Biochemist: The target is a lytic transglycosylase from Enterobacterales, or possibly one domain of it.

Target sequence: CFIHVIRDKGWVRVSFLDDDLKEFLLYSFKLLDNGTLFLSMAVHREFAKNGERGVGFLNVSSGTTYLFNEDGNTIVREESFEPHVLEESQTVTDISGNYDHFPEFGHYESLIRIER

Starting minibinder: PPVVLRYEEIIDVKDLDDDELEEEAEEVFDKYLEIILEELDVDEDDVEDYLGEVFGKIVDGEFNTAGFADKLPVAVEVLKNGDLIFITLYVQVN

The two are predicted to dock like this:
């Protein structure tokens, strides 16, 4: 699991990797003014065992994107790639679990400095 | 063994009009074109055709999708979260 923070843009991403380091799930959070995080987007990916396009992300076979709103309205986009089909729908979800806090923010300064 | 390189560019569209978004997208297009041509020995016209298709969708407001080039080990994913557009390039080398 990796956490990627861009504090000045109010954005946080949590990436979940499988044993082959493929990102099969990501959570993207919007940072609210009070310091609370709201999960506004989630992406779940499936990967083919024998992908023709390559390795890693190039081997993705399908993905589902959830776009959450604080009112519970949720856009669901389902995409597959062999053949390429994209379907979008709208639903209502329970977003009470989409809120979170960032304990121990001090640890993020060291991760951000990797780029320097 | 094959390696996949990952590049990410972020466009903040808050207060941008369509022309400004197009300018930002064009800058990312140019960066990714240069990266792909540097990393791969491939036909520049094929790369331009693929990126043109991807970035045309961004200008048209089509987000939260991924695309794969037919003949290139390249993929671009475009995700929009609030006012941020994340454009991620994946390039397989070796």
């Amino acid at each position: 699991c990796f956490i990627h923070v861009i504090r000045d843009k109010g954005w946080v991403r949590v990436s979940f990797l499988d044993d082959d380091l493929k990102e099969f799930l990501l959570y993207s959070f919007k940072l609210l003014d009070n310091g609370t995080l709201f999960l506004s987007m989630a992406v779940h990916r499936e990967f083919a065992k024998n992908g023709e396009r390559g390795v890693g992300f190039l081997n993705v076979s399908s993905g589902t994107t959830y776009l959450f709103n604080e009112d519970g309205n949720t856009i669901v986009r389902e995409e597959s790639f062999e053949p390429h089909v994209l379907e979008e729908s709208q639903t209502v979800t329970d977003i009470s679990g989409n809120y979170d806090h960032f304990p121990e923010f001090g640890h993020y300064e060291s991760l951000i400095r990797i780029e320097r | 063994p094959p390696v996949v390189l990952r590049y990410e560019e972020i466009i903040d569209v808050k207060d941008l009009d369509d022309d400004e978004l197009e300018e930002e997208a064009e800058e990312v297009f140019d960066k990714y074109l240069e990266i792909i041509l540097e990393e791969l020995d491939v036909d520049e016209d094929d790369v331009e055709d693929y990126l043109g298709e991807v970035f045309g969708k961004i200008v048209d407001g089509e987000f939260n999708t991924a695309g794969f080039a037919d003949k290139l080990p390249v993929a671009v994913e475009v995700l929009k979260n609030g006012d941020l557009i994340f454009i991620t390039l994946y390039v397989q080398v070796n």

What is the site like?

Structural biologist: Mostly strands, mixing hydrophobic and charged residues, beside a loop carrying the target's Phe57 and Leu58. All structures and outcomes here are computed rather than measured. Each step modifies the parent, the best design so far, and residues are the binder's unless assigned to the target.

Biochemist: Take F68L with V74I. Phe68 contacts target Arg53, Phe57, Leu58, Val60 and Phe81, while Val74 grazes that leucine. Which way does binding move?

Structural biologist: It is predicted to stay put, so the parent remains. Leu68 keeps target Arg53, Val60 and Phe81, suggesting that the ring is dispensable.

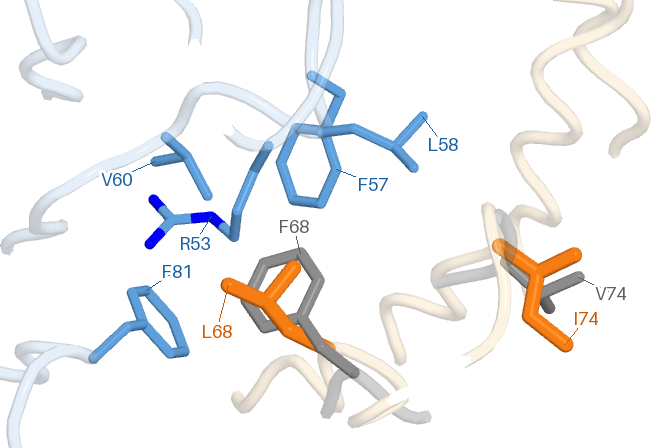
F68L and V74I, with old side chains gray, new ones orange, and target Arg53, Phe57, Leu58, Val60 and Phe81 blue. Dashes in these pictures mark polar contacts in a single prediction; the text goes by what most predictions agree on, which may be fewer bonds.

Biochemist: Asn81 hydrogen-bonds to target Ser28 and Ser40. Where does N81D with F68K land?

Structural biologist: On par in the predictions, and it is not kept. Asp81 adds target Trp11 and Met41. Lys68 bonds to target Leu58's backbone but nears the like charge of target Arg53, so gains and losses may cancel.

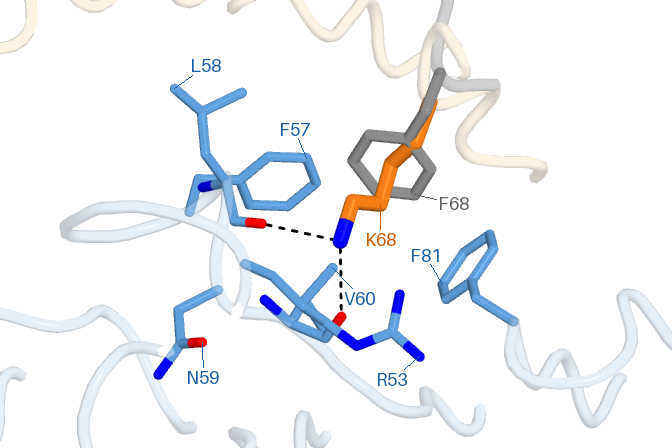
F68K beside target Arg53 and Leu58.

Biochemist: Asn64 touches target Leu67 and Arg77, and Phe86 rests on target Trp11. How is binding after N64F and F86N?

Structural biologist: Far weaker, by prediction. No reliable pose emerges; losing aromatic packing against the tryptophan is one possible cause.

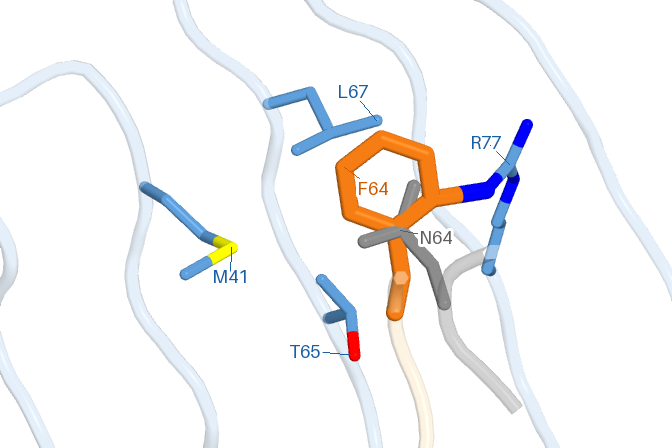
N64F near target Leu67 and Arg77.

Biochemist: Glu77 forms a salt bridge with target Arg45 and touches target Phe57. Would E77D with F68K compromise the hold?

Structural biologist: Yes, it is expected to loosen. The pose is uncertain, but a shorter acid might struggle to reach the arginine.

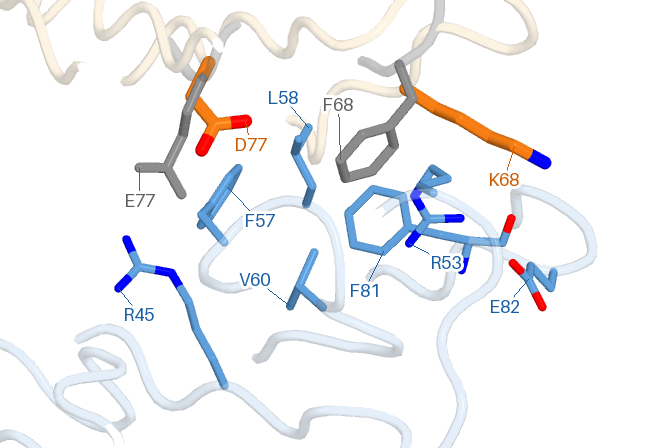
F68K and E77D laid onto the parent's pose, near target Arg45, Arg53 and Phe57.

Biochemist: Val4 lies against target Val55. Should V4D, with E77Y replacing that bridging glutamate, bind worse?

Structural biologist: Yes, worse is the prediction, with no dependable placement. Tyrosine cannot form the salt bridge, though either substitution could be responsible.

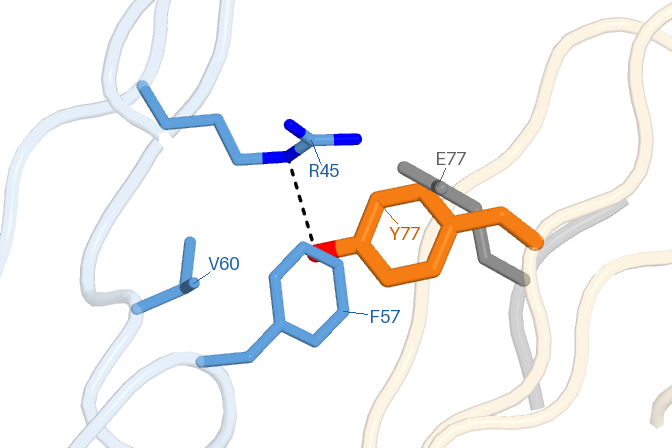
E77Y near target Arg45 and Phe57.

Biochemist: Leu79 sits against target Met41. In which direction do L79F and V74I push binding?

Structural biologist: Sharply downward in the predictions, leaving the pose unresolved. V74I appeared harmless earlier, so I suspect crowding by the phenylalanine.

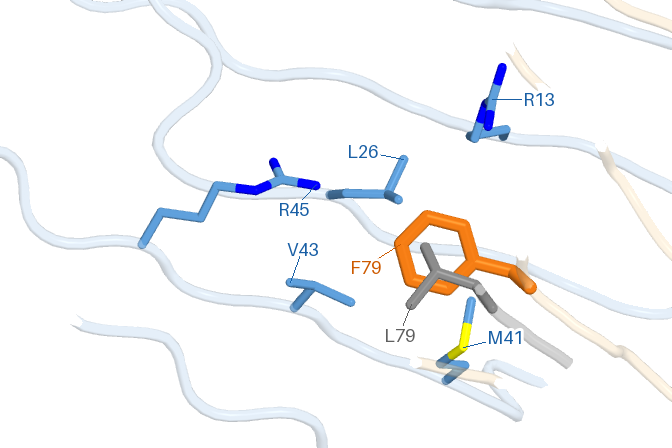
L79F near target Leu26, Met41 and Val43.

Biochemist: Thr65 hydrogen-bonds to target Glu79. Where does T65F land when paired with N81D, beside the target's serines?

Structural biologist: Above the parent in predicted binding, and both substitutions carry forward. Phe65 only brushes the glutamate, while Asp81 bonds to target Trp11, Ser28 and Ser40 and contacts target Met41. A carboxylate plausibly suits those hydrogen-bond donors, although it brought no net gain alongside F68K.

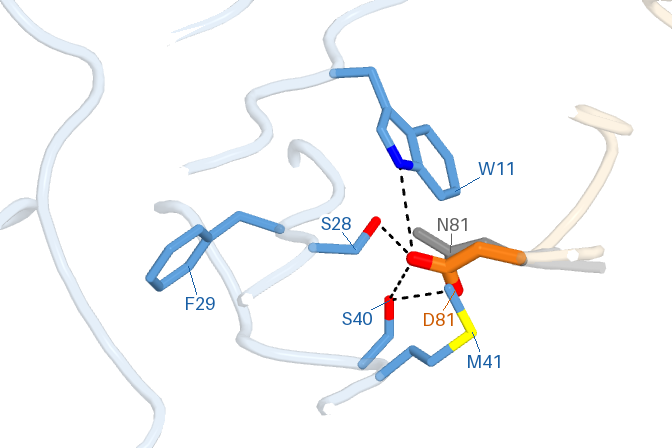
N81D among target Trp11, Ser28, Ser40 and Met41.

Biochemist: Glu62, in a loop, has no steady partner, while Phe68 covers the patch around target Val60. How is binding after E62W and F68E?

Structural biologist: It is modelled as weaker. Trp62 reaches target Leu86, but Glu68 retains only target Phe81. The lost hydrophobic coverage probably outweighs the addition.

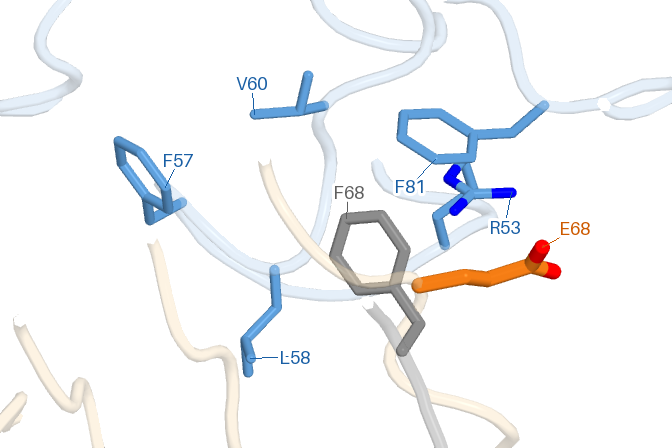
F68E near target Phe57, Val60 and Phe81.

Biochemist: Ala66 nestles against target Phe57 and Phe81. Would A66S, with V74L beside target Leu58, compromise the hold?

Structural biologist: Yes, according to the predictions. The contacts are unchanged and don't explain it; perhaps a hydroxyl is costly to bury against those rings.

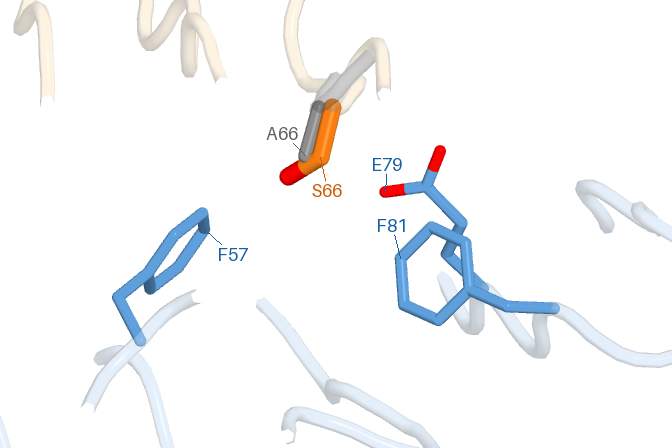
A66S beside target Phe57, Glu79 and Phe81.

Biochemist: Tyr90, like Phe68, touches target Phe57. Should F68T with Y90K bind worse?

Structural biologist: Yes, computed binding falls. Lys90 still meets that ring, but Thr68 keeps only target Phe81, and contacts elsewhere with target Val55 and Phe57 disappear. The more polar surface may support that loop poorly.

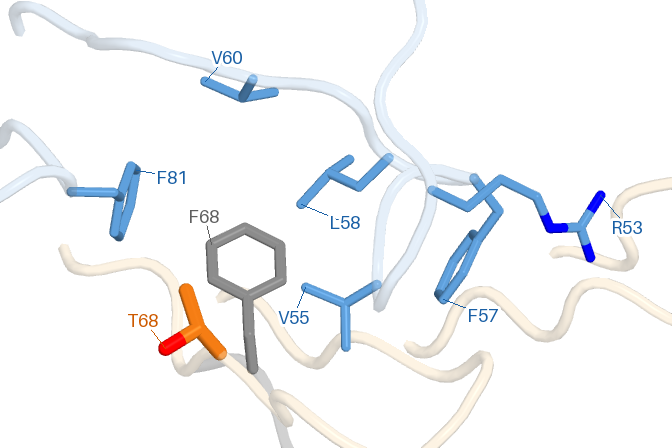
F68T near target Val55, Phe57 and Phe81.

Biochemist: F86Y and Y90F alter the rings facing target Trp11 and Phe57, respectively. Which way does binding go?

Structural biologist: Steeply down, by prediction. Without a trustworthy pose, I can't tell whether adding one hydroxyl or removing the other matters more.

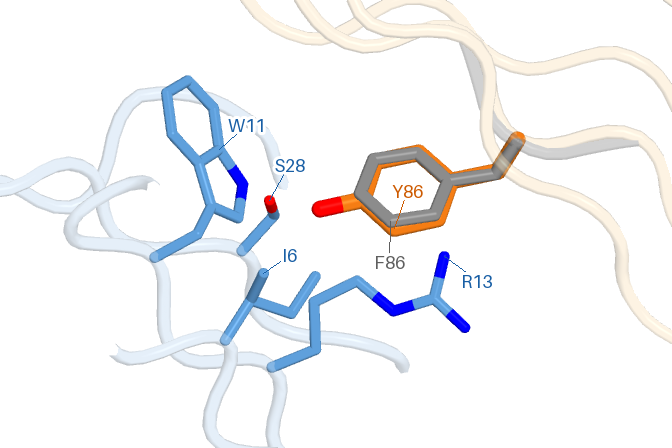
F86Y laid onto the parent's pose, near target Ile6, Trp11 and Arg13.

Biochemist: Gln92 hydrogen-bonds to target Val55's backbone. Where does Q92E land with F68W on the neighbouring patch?

Structural biologist: Far below the parent in predicted binding. The placement is unclear, but tryptophan may be too bulky there.

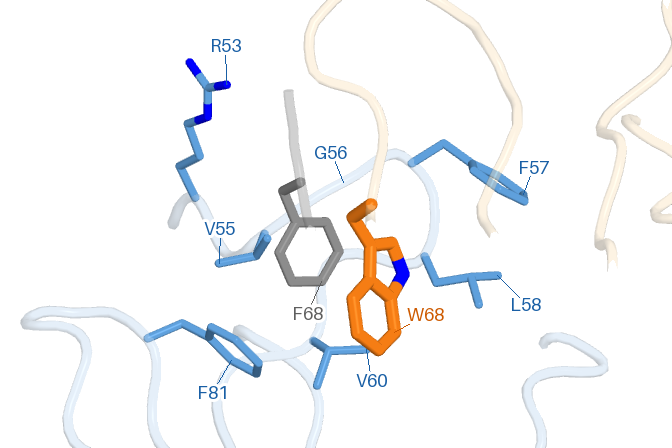
F68W near target Arg53, Phe57 and Phe81.

Biochemist: How is binding after V4E, at the contact with target Val55, together with F68L?

Structural biologist: It is expected to be stronger, making this the parent. Glu4 contacts target Gly56 and Phe57 and bonds to the backbone of target Phe57 and Leu58. Leu68 keeps target Val60 and Phe81. F68L looked neutral earlier, so the new bonds are the likelier cause, though no step isolates them.

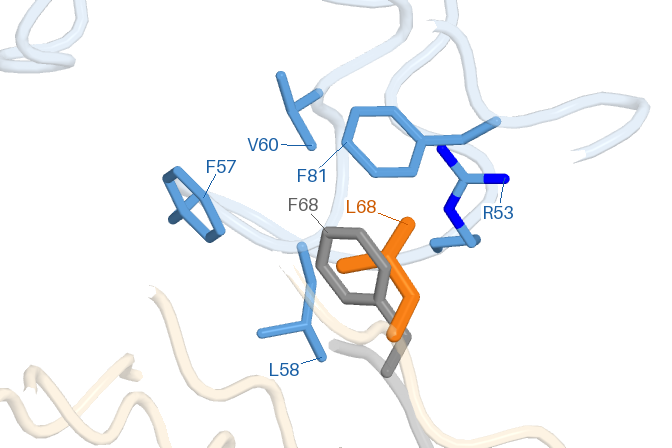
F68L beside target Val60 and Phe81.

Biochemist: Ala75 touches target Phe57, and Asp81 bonds to target Ser28 and Ser40. Would A75M with D81Q compromise the hold?

Structural biologist: Yes, severely, in the predictions. Gln81 touches target Trp11 but loses the bond to target Ser40. Met75 meets target Phe57 while Ala66 and Glu77 lose it, suggesting that longer side chains disrupt a close fit.

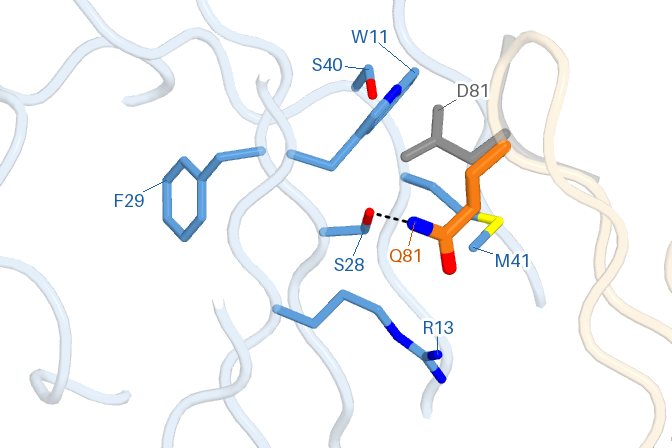
D81Q among target Trp11, Ser28 and Ser40.

Biochemist: Loop residues Glu62 and Gly82 lack steady contacts. Should E62D with G82D bind worse?

Structural biologist: No, it is predicted to bind better, and both are kept. Asp62 forms a salt bridge with target Arg77, and Asp82 another with target Lys30. Either charge pairing could supply the gain.

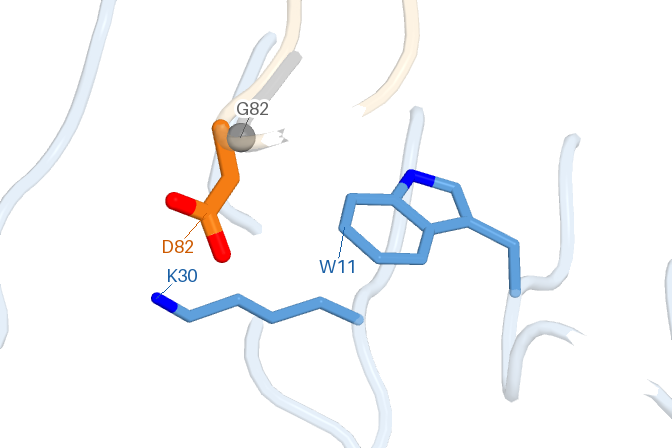
G82D near target Trp11 and Lys30.

Biochemist: Phe55, in a helix, makes no lasting contact, while Gln92 meets target Val55 and Leu58. Where do F55K and Q92E push binding?

Structural biologist: Nowhere appreciable, as modelled, so the parent stays. Lys55 finds no partner, and Glu92 loses target Leu58 but preserves the bond to target Val55's backbone, which may suffice.

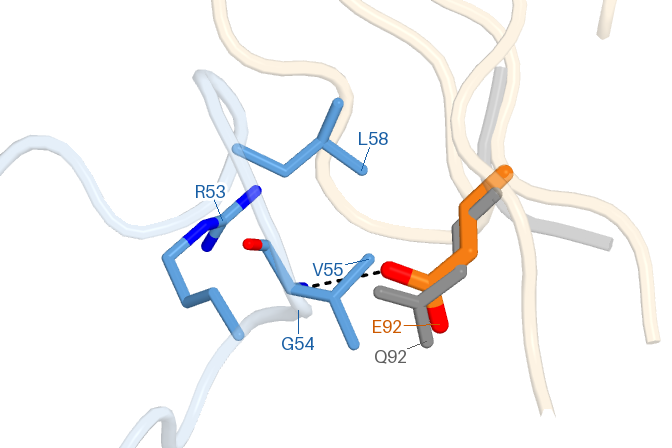
Q92E near target Val55 and Leu58.

Biochemist: Which design comes out best?

Structural biologist: The one carrying V4E, E62D, T65F, F68L, N81D and G82D. It has a confidently modelled interface and is predicted to bind far better than the start.

Final sequence: PPVELRYEEIIDVKDLDDDELEEEAEEVFDKYLEIILEELDVDEDDVEDYLGEVFGKIVDGDFNFAGLADKLPVAVEVLKDDDLIFITLYVQVN

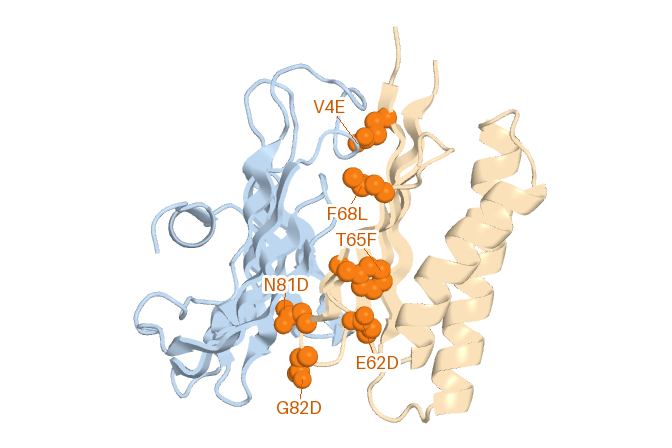
The final complex, with the target pale blue, the binder pale orange and side chains changed from the start as orange spheres.

Biochemist: What does this target want from a binder?

Structural biologist: The predictions favor a snug sheet, with backbone bonds from Phe63, Asn64 and Ala66 to target Arg77 and Glu79. They favor small Ala66 and Ala75 plus aromatic Tyr90 against target Phe57, leucine or phenylalanine at 68, Leu79 against target Met41, and Phe86 against target Trp11.

Around that packing, they favor acids with suitable reach: Glu4 to the target's loop backbone, Asp81 to its serines, and Asp62, Glu77 and Asp82 to its Arg77, Arg45 and Lys30, respectively.

They discourage extra bulk at 68, 75, 79 and 81, added polarity at 66 and 86, glutamate or threonine at 68, and replacing Glu77 or Tyr90. Because the substitutions come in pairs, each individual preference remains an inference.